# Mutating an antibody Fv against a CesT family chaperone

Target, a Tir chaperone protein (CesT) family protein from Succinivibrio (residues unprefixed): MNFSKIIKKLSTVLDVELENAGGVCGIEIDGIPVIMQDCNDLILLRSDLGVLPEKNRERILSASLEANYLYQGTGGCTLAINGDTDHLCIQRYDFNERLDSPDDIAIMIQKFVYACKIWKSMLDDTNEQTTENNITKKENSLFESGIMP

Starting Fv (heavy chain H: and light chain L:, each numbered sequentially): VH: DVQLQESGPSLVKPSQTLSLTCSVTGDVLLTFSRSWIRKFPGNRLEYMGYVTMFDVTRYNPSLKSRISITRDTSKNQYYLDLNSVTTEDTATYYCANFFGDYWGQGTLVTVSA VL: DIVLTQSPATLSVTPGNSVSLSCRASQSVSNELHWYQQKSHESPRLLIKAASTRESGIPSRFSGSGSGTDFTLSINSVETEDFGMYFCQQSKRRIKTFGGGTKLEIK

Predicted structure:
């Protein structure tokens, strides 16, 4: 199955209009931007998770590499740094031949988005904690109900 | 698929530290149990806190001075330490992933002299 | 401190009838309200996420609605397997809170 057919089936599964723009298709799922890219016999999924902070950078990088080991912390995805943006990114590939049914395509997308949500949530948490420490007045009553975002 | 399993003592004496382990098996999806939740007699649930792969921790303010949540990634294990327990800490303790779609089976811990 | 108040505390129903369970938040949680079921001797199971999105594998007789402070879990044509505890939970704060629960029991 080629990339155009995969995108067409995905469009049906998600009930949205999708465009194959020269071997690239973008979609947003649950607030996660997903880019799908044609790599001949492979489909590559990727997402930009956000800014890689200066504080805790070594811990974040170490944790990302640890999670990539045997894919045990990423569910089969790979964490990476976009050297041009200094953002933490996540990517996954699949073989086109394994994506014959709408169910297989749906599972691929669901697993990828779930991984994105987990890692983005952790990255956002770190960034929020840094911001929280560097500013700003909060009313003391917020302590007792939880942590300020 | 993914399995979370709590383990540790079922009986702890008052003033001691309650120590539990959450073991994670299966590597299909991101299932690092990062949250601890407890259910008291009478069916009240309390979210205790979490730890991330980045070692960011956040704790329920009601437990802040007594609770520590840690991890050992080489063992795929997450730990709960609750200091200075009383009989009011008797509960079923669960580990779960942060989004709450995977839970362990729970372990009953009784605090009694 | 976001308090979730569930009502009623107990709901007795004959199988085949429909029910609605209420959850009220002390302040807006937008759509970050989730519903769990816990049957006897089982762990909590996520039913509805983000107020209205049914989790995979959950029967279509379960539905959620609401936003802000007022939320409802509806069970259309209750089945005998549906009896147990139901909890709402907010994720607007990173330290989550649960409602006190509604016990669904056979009439």
């Amino acid at each position: 199955m080629n990339f155009s057919k995969i995108i067409k089936k995905l469009s049906t599964v998600l009930d949205v209009e999708l465009e194959n723009a020269g071997g690239v298709c973008g979609i947003e799922i649950d607030g996660i931007p997903v880019i799908m890219q044609d790599c001949n016999d492979l489909i590559l999924l990727r997402s930009d998770l956000g800014v890689l902070p200066e504080k805790n950078r070594e811990r974040i990088l170490s944790a990302s590499l640890e999670a990539n080991y045997l894919y045990q912390g990423t569910g089969g995805c790979t964490l990476a740094i976009n050297g041009d943006t200094d953002h933490l990114c996540i990517q996954r590939y699949d073989f086109n031949e394994r994506l014959d049914s709408p169910d297989d395509i749906a599972i691929m997308i669901q697993k990828f988005v779930y991984a994105c949500k987990i890692w983005k949530s952790m990255l956002d948490d770190t960034n929020e904690q840094t911001t929280e420490n560097n500013i700003t007045k909060k009313e003391n009553s917020l302590f007792e109900s939880g942590i300020m975002p | 698929d993914v399995q979370l399993q709590e383990s540790g003592p079922s009986l702890v004496k008052p003033s001691q530290t309650l120590s539990l382990t959450c073991s994670v098996t299966g590597d299909v999806l991101l299932t690092f149990s990062r949250s601890w939740i407890r259910k008291f007699p009478g069916n009240r649930l309390e979210y205790m806190g979490y730890v991330t792969m980045f070692d960011v921790t956040r704790y329920n303010p009601s437990l802040k001075s007594r609770i520590s949540i840690t991890r050992d990634t080489s063992k795929n294990q997450y730990y709960l330490d609750l200091n200075s327990v009383t009989t009011e800490d008797t509960a079923t303790y669960y580990c779960a992933n942060f989004f709450g779609d995977y839970w362990g089976q729970g372990t009953l811990v009784t605090v009694s002299a | 401190d976001i308090v979730l108040t569930q009502s009623p505390a107990t709901l007795s129903v004959t199988p085949g009838n429909s029910v609605s369970l209420s959850c009220r938040a002390s302040q807006s949680v937008s759509n970050e309200l989730h519903w769990y079921q816990q049957k006897s001797h089982e762990s909590p199971r996520l039913l509805i996420k983000a107020a209205s999105t049914r989790e995979s594998g959950i029967p279509s007789r379960f539905s959620g609605s609401g936003s802000g402070t007022d939320f409802t879990l509806s069970i259309n044509s209750v089945e005998t397997e549906d009896f147990g505890m139901y909890f709402c939970q907010q994720s607007k704060r990173r330290i989550k809170t649960f409602g006190g629960g509604t016990k669904l029991e056979i009439k």

Every structure and every effect on binding below is a computed prediction, not a measurement.

1. Variant H:D55->N/H:Y59->L on the binder; predicted affinity falls far below that of the running best, here the starting design. Both positions lie in CDR-H2. H:D55 forms a salt bridge with target R59, whereas H:Y59 has no consistent contact with the target. Asparagine keeps roughly the shape of aspartate but drops the charge, which may matter because the framework residue H:R71 puts another positive charge near R59. The mutant cannot be placed reliably on the target, so this remains an inference, and an indirect effect of H:L59 on the loop is also possible. Neither mutation is kept.

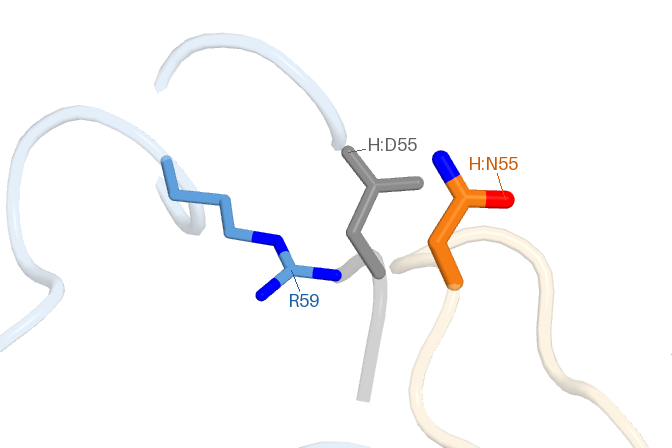
H:D55->N beside target R59, with the old side chain in gray, the new one in orange and the target in blue. Throughout, dashed lines are the polar contacts of just the one model drawn; the text counts only contacts that most of the models share.

2. H:F54->K/H:D101->E is expected to weaken binding. In the running best, H:F54 of CDR-H2 sits in a hydrophobic patch formed by the target's helical residues I60, A63, W119, M122 and L123, while H:D101 of CDR-H3 hydrogen-bonds to Y114. The mutant docks differently: H:K54 lies against L14, V16 and I27 and bonds to the backbone of E28, and H:E101 ends up near the like-charged D103. Burying a lysine among nonpolar side chains is costly, which could explain the move, although the two mutations are not separated. The starting design stays.

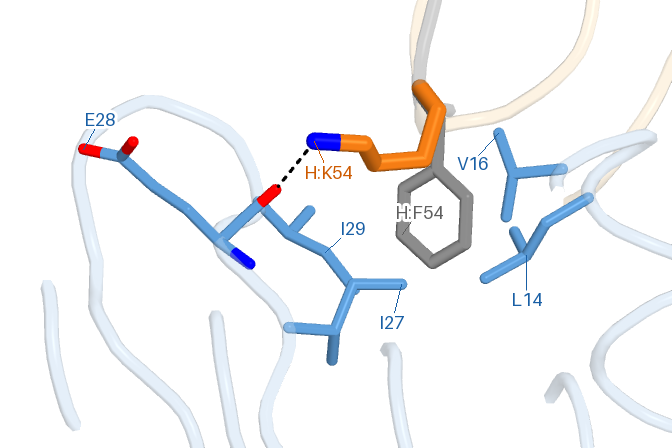
H:F54->K, with the old binder laid onto the new pose, near target L14, V16, I27, E28 and I29.

3. Bottom line on H:L30->Y/H:M53->L: improved predicted binding. In CDR-H1, H:L30 touches T74, A115 and I118; the tyrosine keeps I118 and trades the others for Y114. In CDR-H2, H:L53 retains the methionine's contacts with W119 and M122, adds A63 and makes a backbone hydrogen bond to R59. Aromatic packing against Y114 and a less flexible hydrophobe beside W119 are both plausible gains, but the credit belongs to the pair. Both mutations enter the running best.

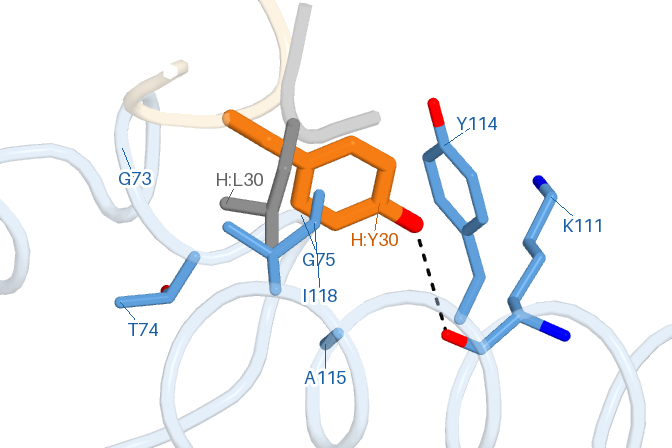
H:L30->Y among target residues including T74, Y114, A115 and I118.

4. Variant H:F54->M/H:F99->R on the binder; modelled affinity is greatly decreased relative to the running best. H:F54 occupies the patch around W119 and M122, and H:F99 in CDR-H3 rests on Y114, K117 and I118. No dependable complex emerges for the mutant, so its contacts are unknown. Methionine is still nonpolar but lacks the rigid ring, and arginine would bring a positive charge toward K117. Either change could be harmful, and both are discarded.

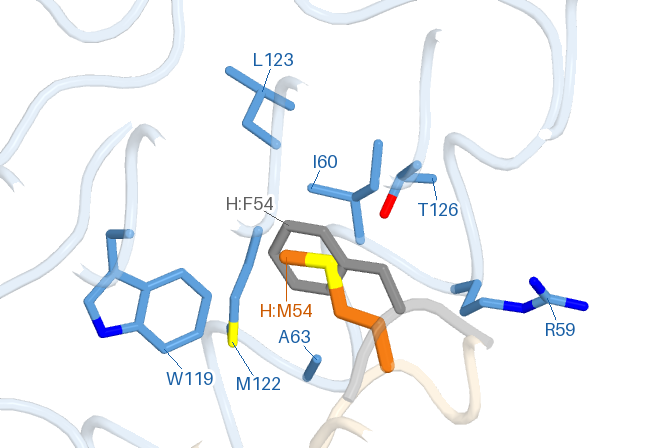
H:F54->M with target residues including I60, A63, W119, M122 and L123.

5. H:Y50->R/L:R94->N is expected to reduce affinity. H:Y50 in CDR-H2 lies against D125 and hydrogen-bonds to it, and L:R94 in CDR-L3 forms salt bridges with D125 and E128. In the mutant, H:R50 pairs with D125 and H:T52 also touches it, but L:N94 only grazes E128. H:R58 loses its own bridge to D125, and the backbone bond from H:T57 to Q129 goes too. The new arginine seems to displace an existing partner of D125, leaving the loss of the light-chain charge uncompensated. The running best is unchanged.

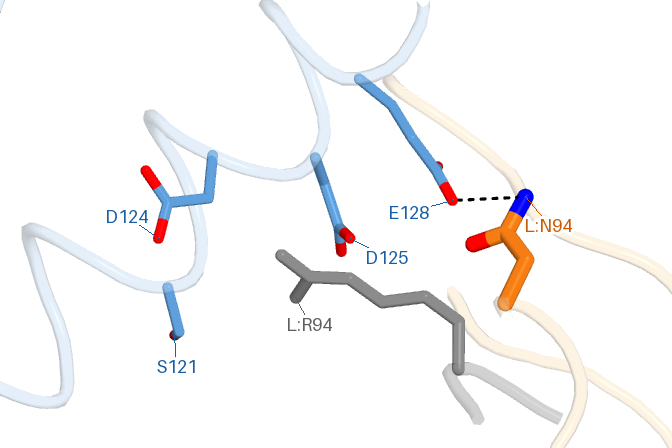
L:R94->N beside target S121, D124, D125 and E128.

6. Bottom line on H:R58->G: much poorer predicted binding. This CDR-H2 arginine lies along D125 and forms salt bridges with D125 and E132, on an acidic stretch of target helix. With glycine there, the Fv has no well-defined placement. As a single mutation, it shows that the position matters. Lost charge pairing is the likely cause, perhaps compounded by the backbone flexibility of glycine. H:R58 is retained.

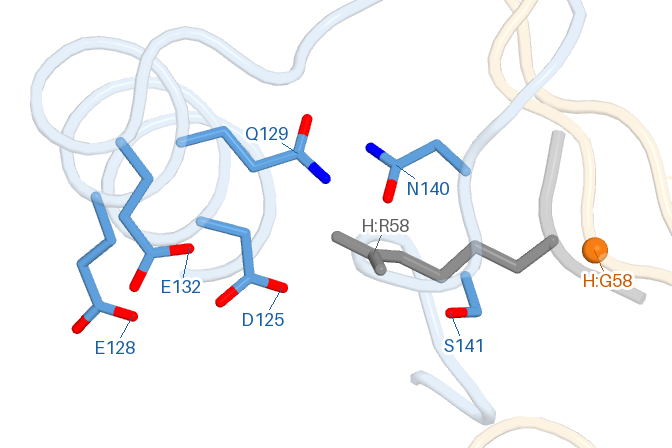
H:R58->G with target residues including D125, E128, Q129 and E132.

7. Variant H:F32->L on the binder; computed affinity is increased relative to the running best. At this stage H:F32 in CDR-H1 contacts only I118, whereas leucine reaches I118, W119 and M122. Nearby, H:D27 gains a salt bridge with K111 and H:L29 meets K111 and Y114, although H:F54 loses touch with L123. The smaller, branched side chain probably fits the helix surface better and lets the rest of the loop settle against it. H:L32 is carried forward.

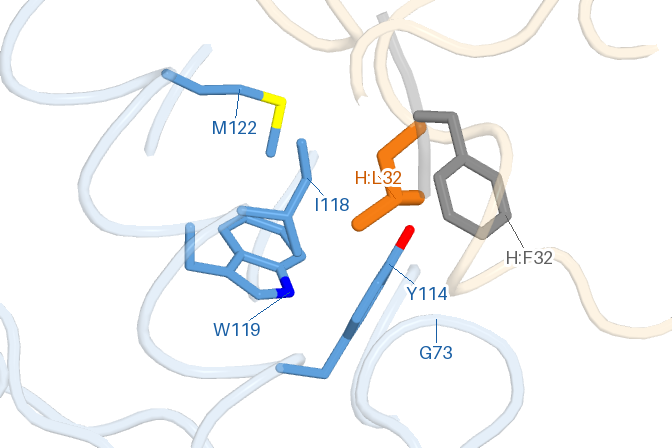
H:F32->L near target G73, Y114, I118, W119 and M122.

8. H:F54->I/H:D55->I is expected to weaken binding. The Fv shifts, and H:I54 rests on T126, outside the patch that phenylalanine fills. H:I55 cannot form the salt bridge to R59 and merely brushes N134 and T136. Neighbouring H:L53 loses R59, A63 and M122. H:Y30 gains a backbone hydrogen bond to Y114, but L:K49 comes close to the like-charged K117. Removing the ring and the charge together appears to unseat the tip of CDR-H2, even though both replacements are hydrophobic. Neither is kept.

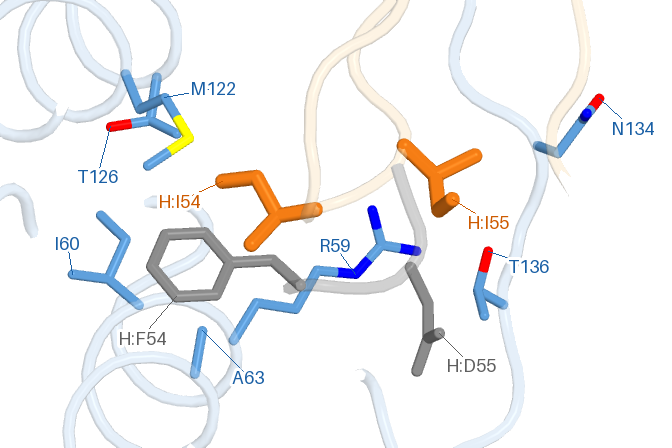
H:F54->I/H:D55->I with target R59, I60, A63, M122, T126, N134 and T136.

9. Bottom line on H:Y50->S: far poorer modelled binding. Tyrosine gives D125 both a packing surface and a hydrogen bond, while serine makes no lasting contact with the target. The Fv moves, bringing H:V28 onto Q72 and H:L32 onto G73 in a target loop. H:D27 and H:L29 part from K111, and H:T57 loses its backbone bond to Q129. Serine also carries a hydroxyl, but presumably on too short a side chain to reach D125. H:Y50 stays.

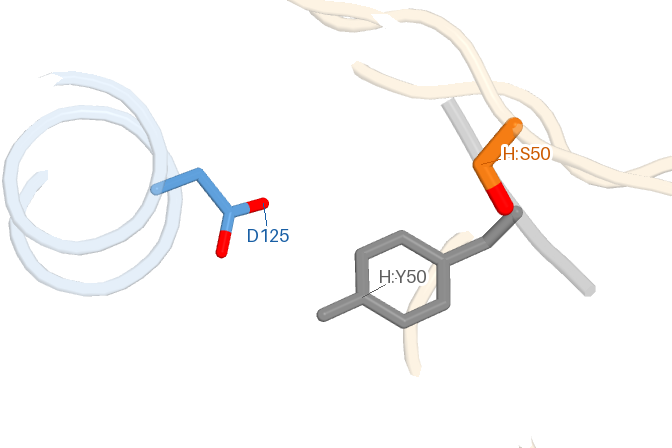
H:Y50->S next to target D125.

10. Variant H:T52->N/H:F98->E on the binder; predicted affinity rises above that of the running best. In CDR-H2, H:N52 contacts M122 just as threonine does. The clearer change is in CDR-H3, where H:F98 hardly reaches S121 but H:E98 hydrogen-bonds to it and lies against I118. H:L29 gives up its contact with K111. Glutamate may suit this spot because its methylene groups can cover a nonpolar neighbour while its carboxylate accepts a bond from serine. Neither mutation is tested alone, and both join the running best.

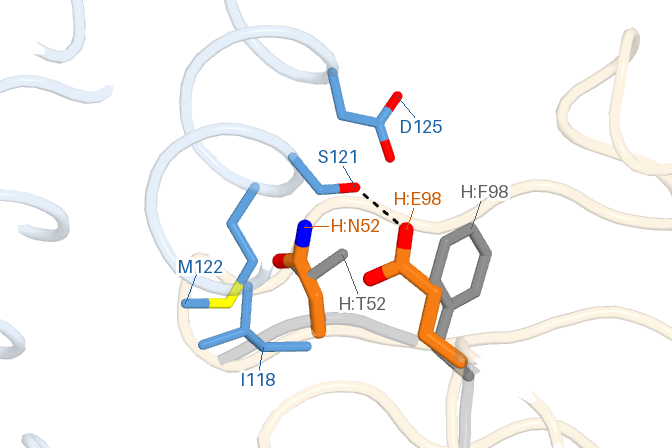
H:T52->N/H:F98->E with target I118, S121, M122 and D125.

11. H:Y50->S/H:D55->E is expected to lower affinity. H:E55 preserves the salt bridge with R59, while H:S50 again lacks the tyrosine's hold on D125. H:N52 picks up a hydrogen bond to D125, H:V28 touches Q72 and L:R94 leans on E128. Against that, H:R58 loses its bridges to E128 and E132, and H:T57 its bond to Q129. Variant 9 points to the serine as the likely cause. The drop is smaller here, but the background also differs, so glutamate cannot be credited with softening it. Both mutations are dropped.

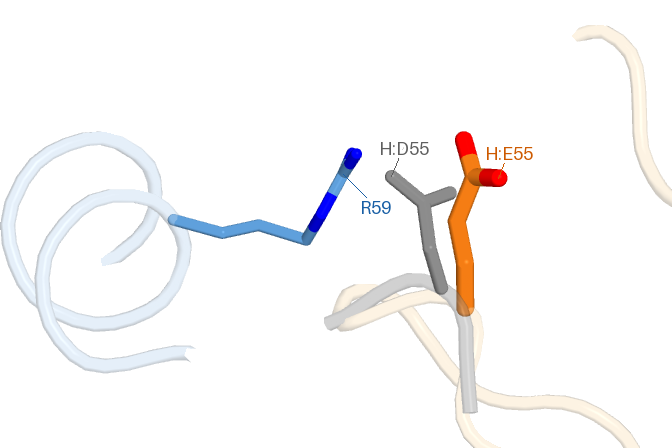
H:D55->E beside target R59.

12. Bottom line on H:L32->R/H:F54->W: much poorer computed binding. H:L32 and H:F54 converge on W119 and M122 from different loops, so both mutations act on the same nonpolar surface. The mutant's placement is too uncertain to read contacts from. Arginine would put a charge on that surface, and tryptophan may be too bulky for the space by I60 and A63, but their shares of the loss cannot be told apart. The running best stands.

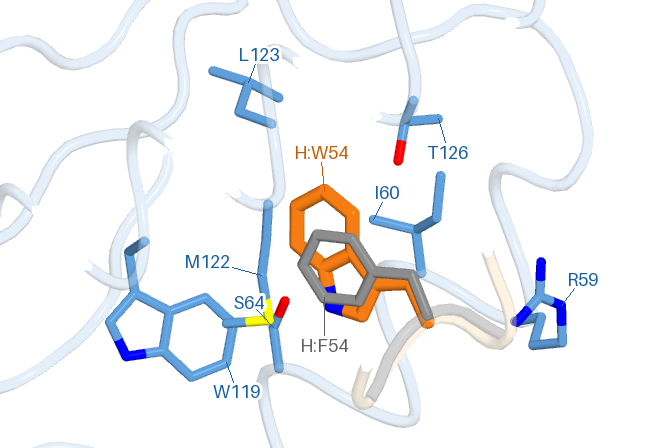
H:F54->W among target residues including I60, S64, W119 and M122.

13. Variant H:Y50->S/H:F54->Y on the binder; predicted affinity is sharply decreased relative to the running best. H:Y54 still sits against I60, A63, W119 and M122 and gains a hydrogen bond to S64, though the backbone bond to N56 disappears. H:S50 again has no stable partner. As in variant 11, H:R58 loses E128 and E132 and H:T57 loses Q129. New contacts from H:V28 to Q72, H:L29 to G75 and H:N52 to D125 evidently do not compensate. Because the serine is very damaging by itself in variant 9, the effect of H:Y54 remains open. Neither mutation is kept.

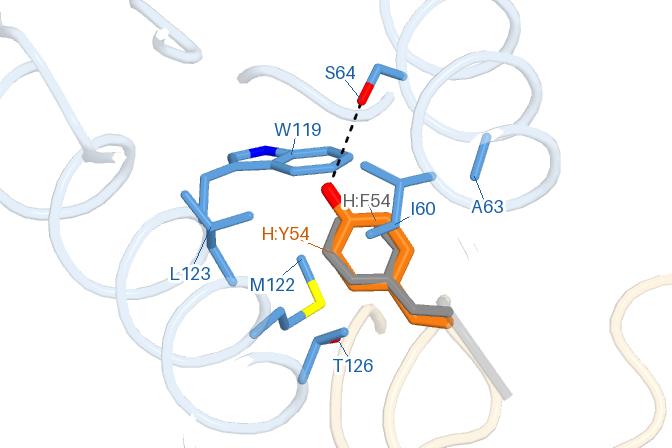
H:F54->Y with target residues including I60, A63, S64, W119 and M122.

14. H:L29->I is expected to leave binding about as it is. In CDR-H1, H:L29 lies between the target's loop residue T74 and the helical A115 and I118. Isoleucine keeps these contacts and also touches G75, with no clear benefit. The site seems to accept either branching pattern in an aliphatic side chain of this size. The running best keeps leucine.

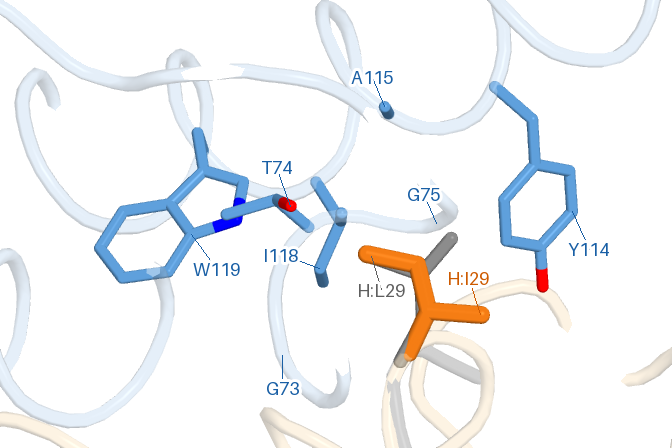
H:L29->I near target residues including T74, G75, A115 and I118.

The best design overall carries H:L30->Y/H:F32->L/H:T52->N/H:M53->L/H:F98->E, from variants 3, 7 and 10. It is predicted to bind far better than the starting design, and its interface is modelled with confidence.

Final Fv: VH: DVQLQESGPSLVKPSQTLSLTCSVTGDVLYTLSRSWIRKFPGNRLEYMGYVNLFDVTRYNPSLKSRISITRDTSKNQYYLDLNSVTTEDTATYYCANEFGDYWGQGTLVTVSA VL: DIVLTQSPATLSVTPGNSVSLSCRASQSVSNELHWYQQKSHESPRLLIKAASTRESGIPSRFSGSGSGTDFTLSINSVETEDFGMYFCQQSKRRIKTFGGGTKLEIK

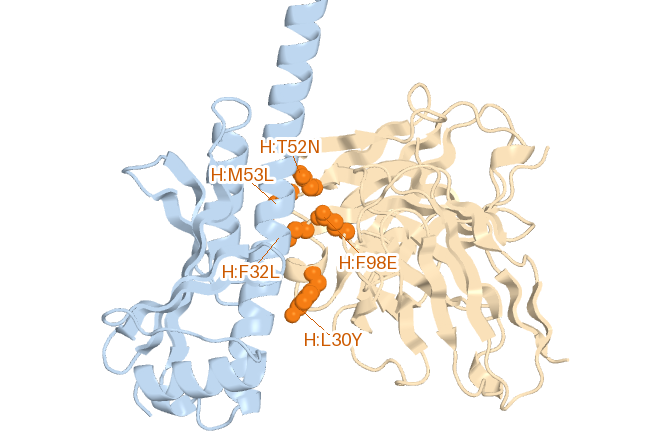
The whole final complex, with the target in pale blue, the binder in pale orange and the side chains that differ from the start as orange spheres.

Against this target, the predictions favor a binder that covers the nonpolar surface of I60, A63, I118, W119 and M122 with well-fitting hydrophobes. Phenylalanine at H:54 is central, and every variant replacing it fares worse, although always with a second mutation present. Leucine is preferred to phenylalanine at H:32, and H:L53 is favored together with H:Y30. Toward Y114 and A115, the preferred design uses the rings of H:Y30 and H:F99, a hydrogen bond from H:D101, and either leucine or isoleucine at H:29.

Around that surface, the predictions favor polar side chains with enough reach and complementary charge. H:Y50 on D125 and H:R58 across D125, E128 and E132 have the most direct support, and L:R94 engages the same acidic stretch. An acidic residue at H:55 pairs with R59, and H:E98, adopted together with H:N52, supplies a hydrogen bond to S121.

The predictions argue against very small side chains at H:50 or H:58. On the less direct evidence of paired mutations, they also disfavor positive charges at H:32, H:54 or H:99, and loss of the charge at H:55 or L:R94. A new salt bridge or hydrogen bond is not enough on its own: several variants gain one while giving up established contacts, and their predicted binding falls.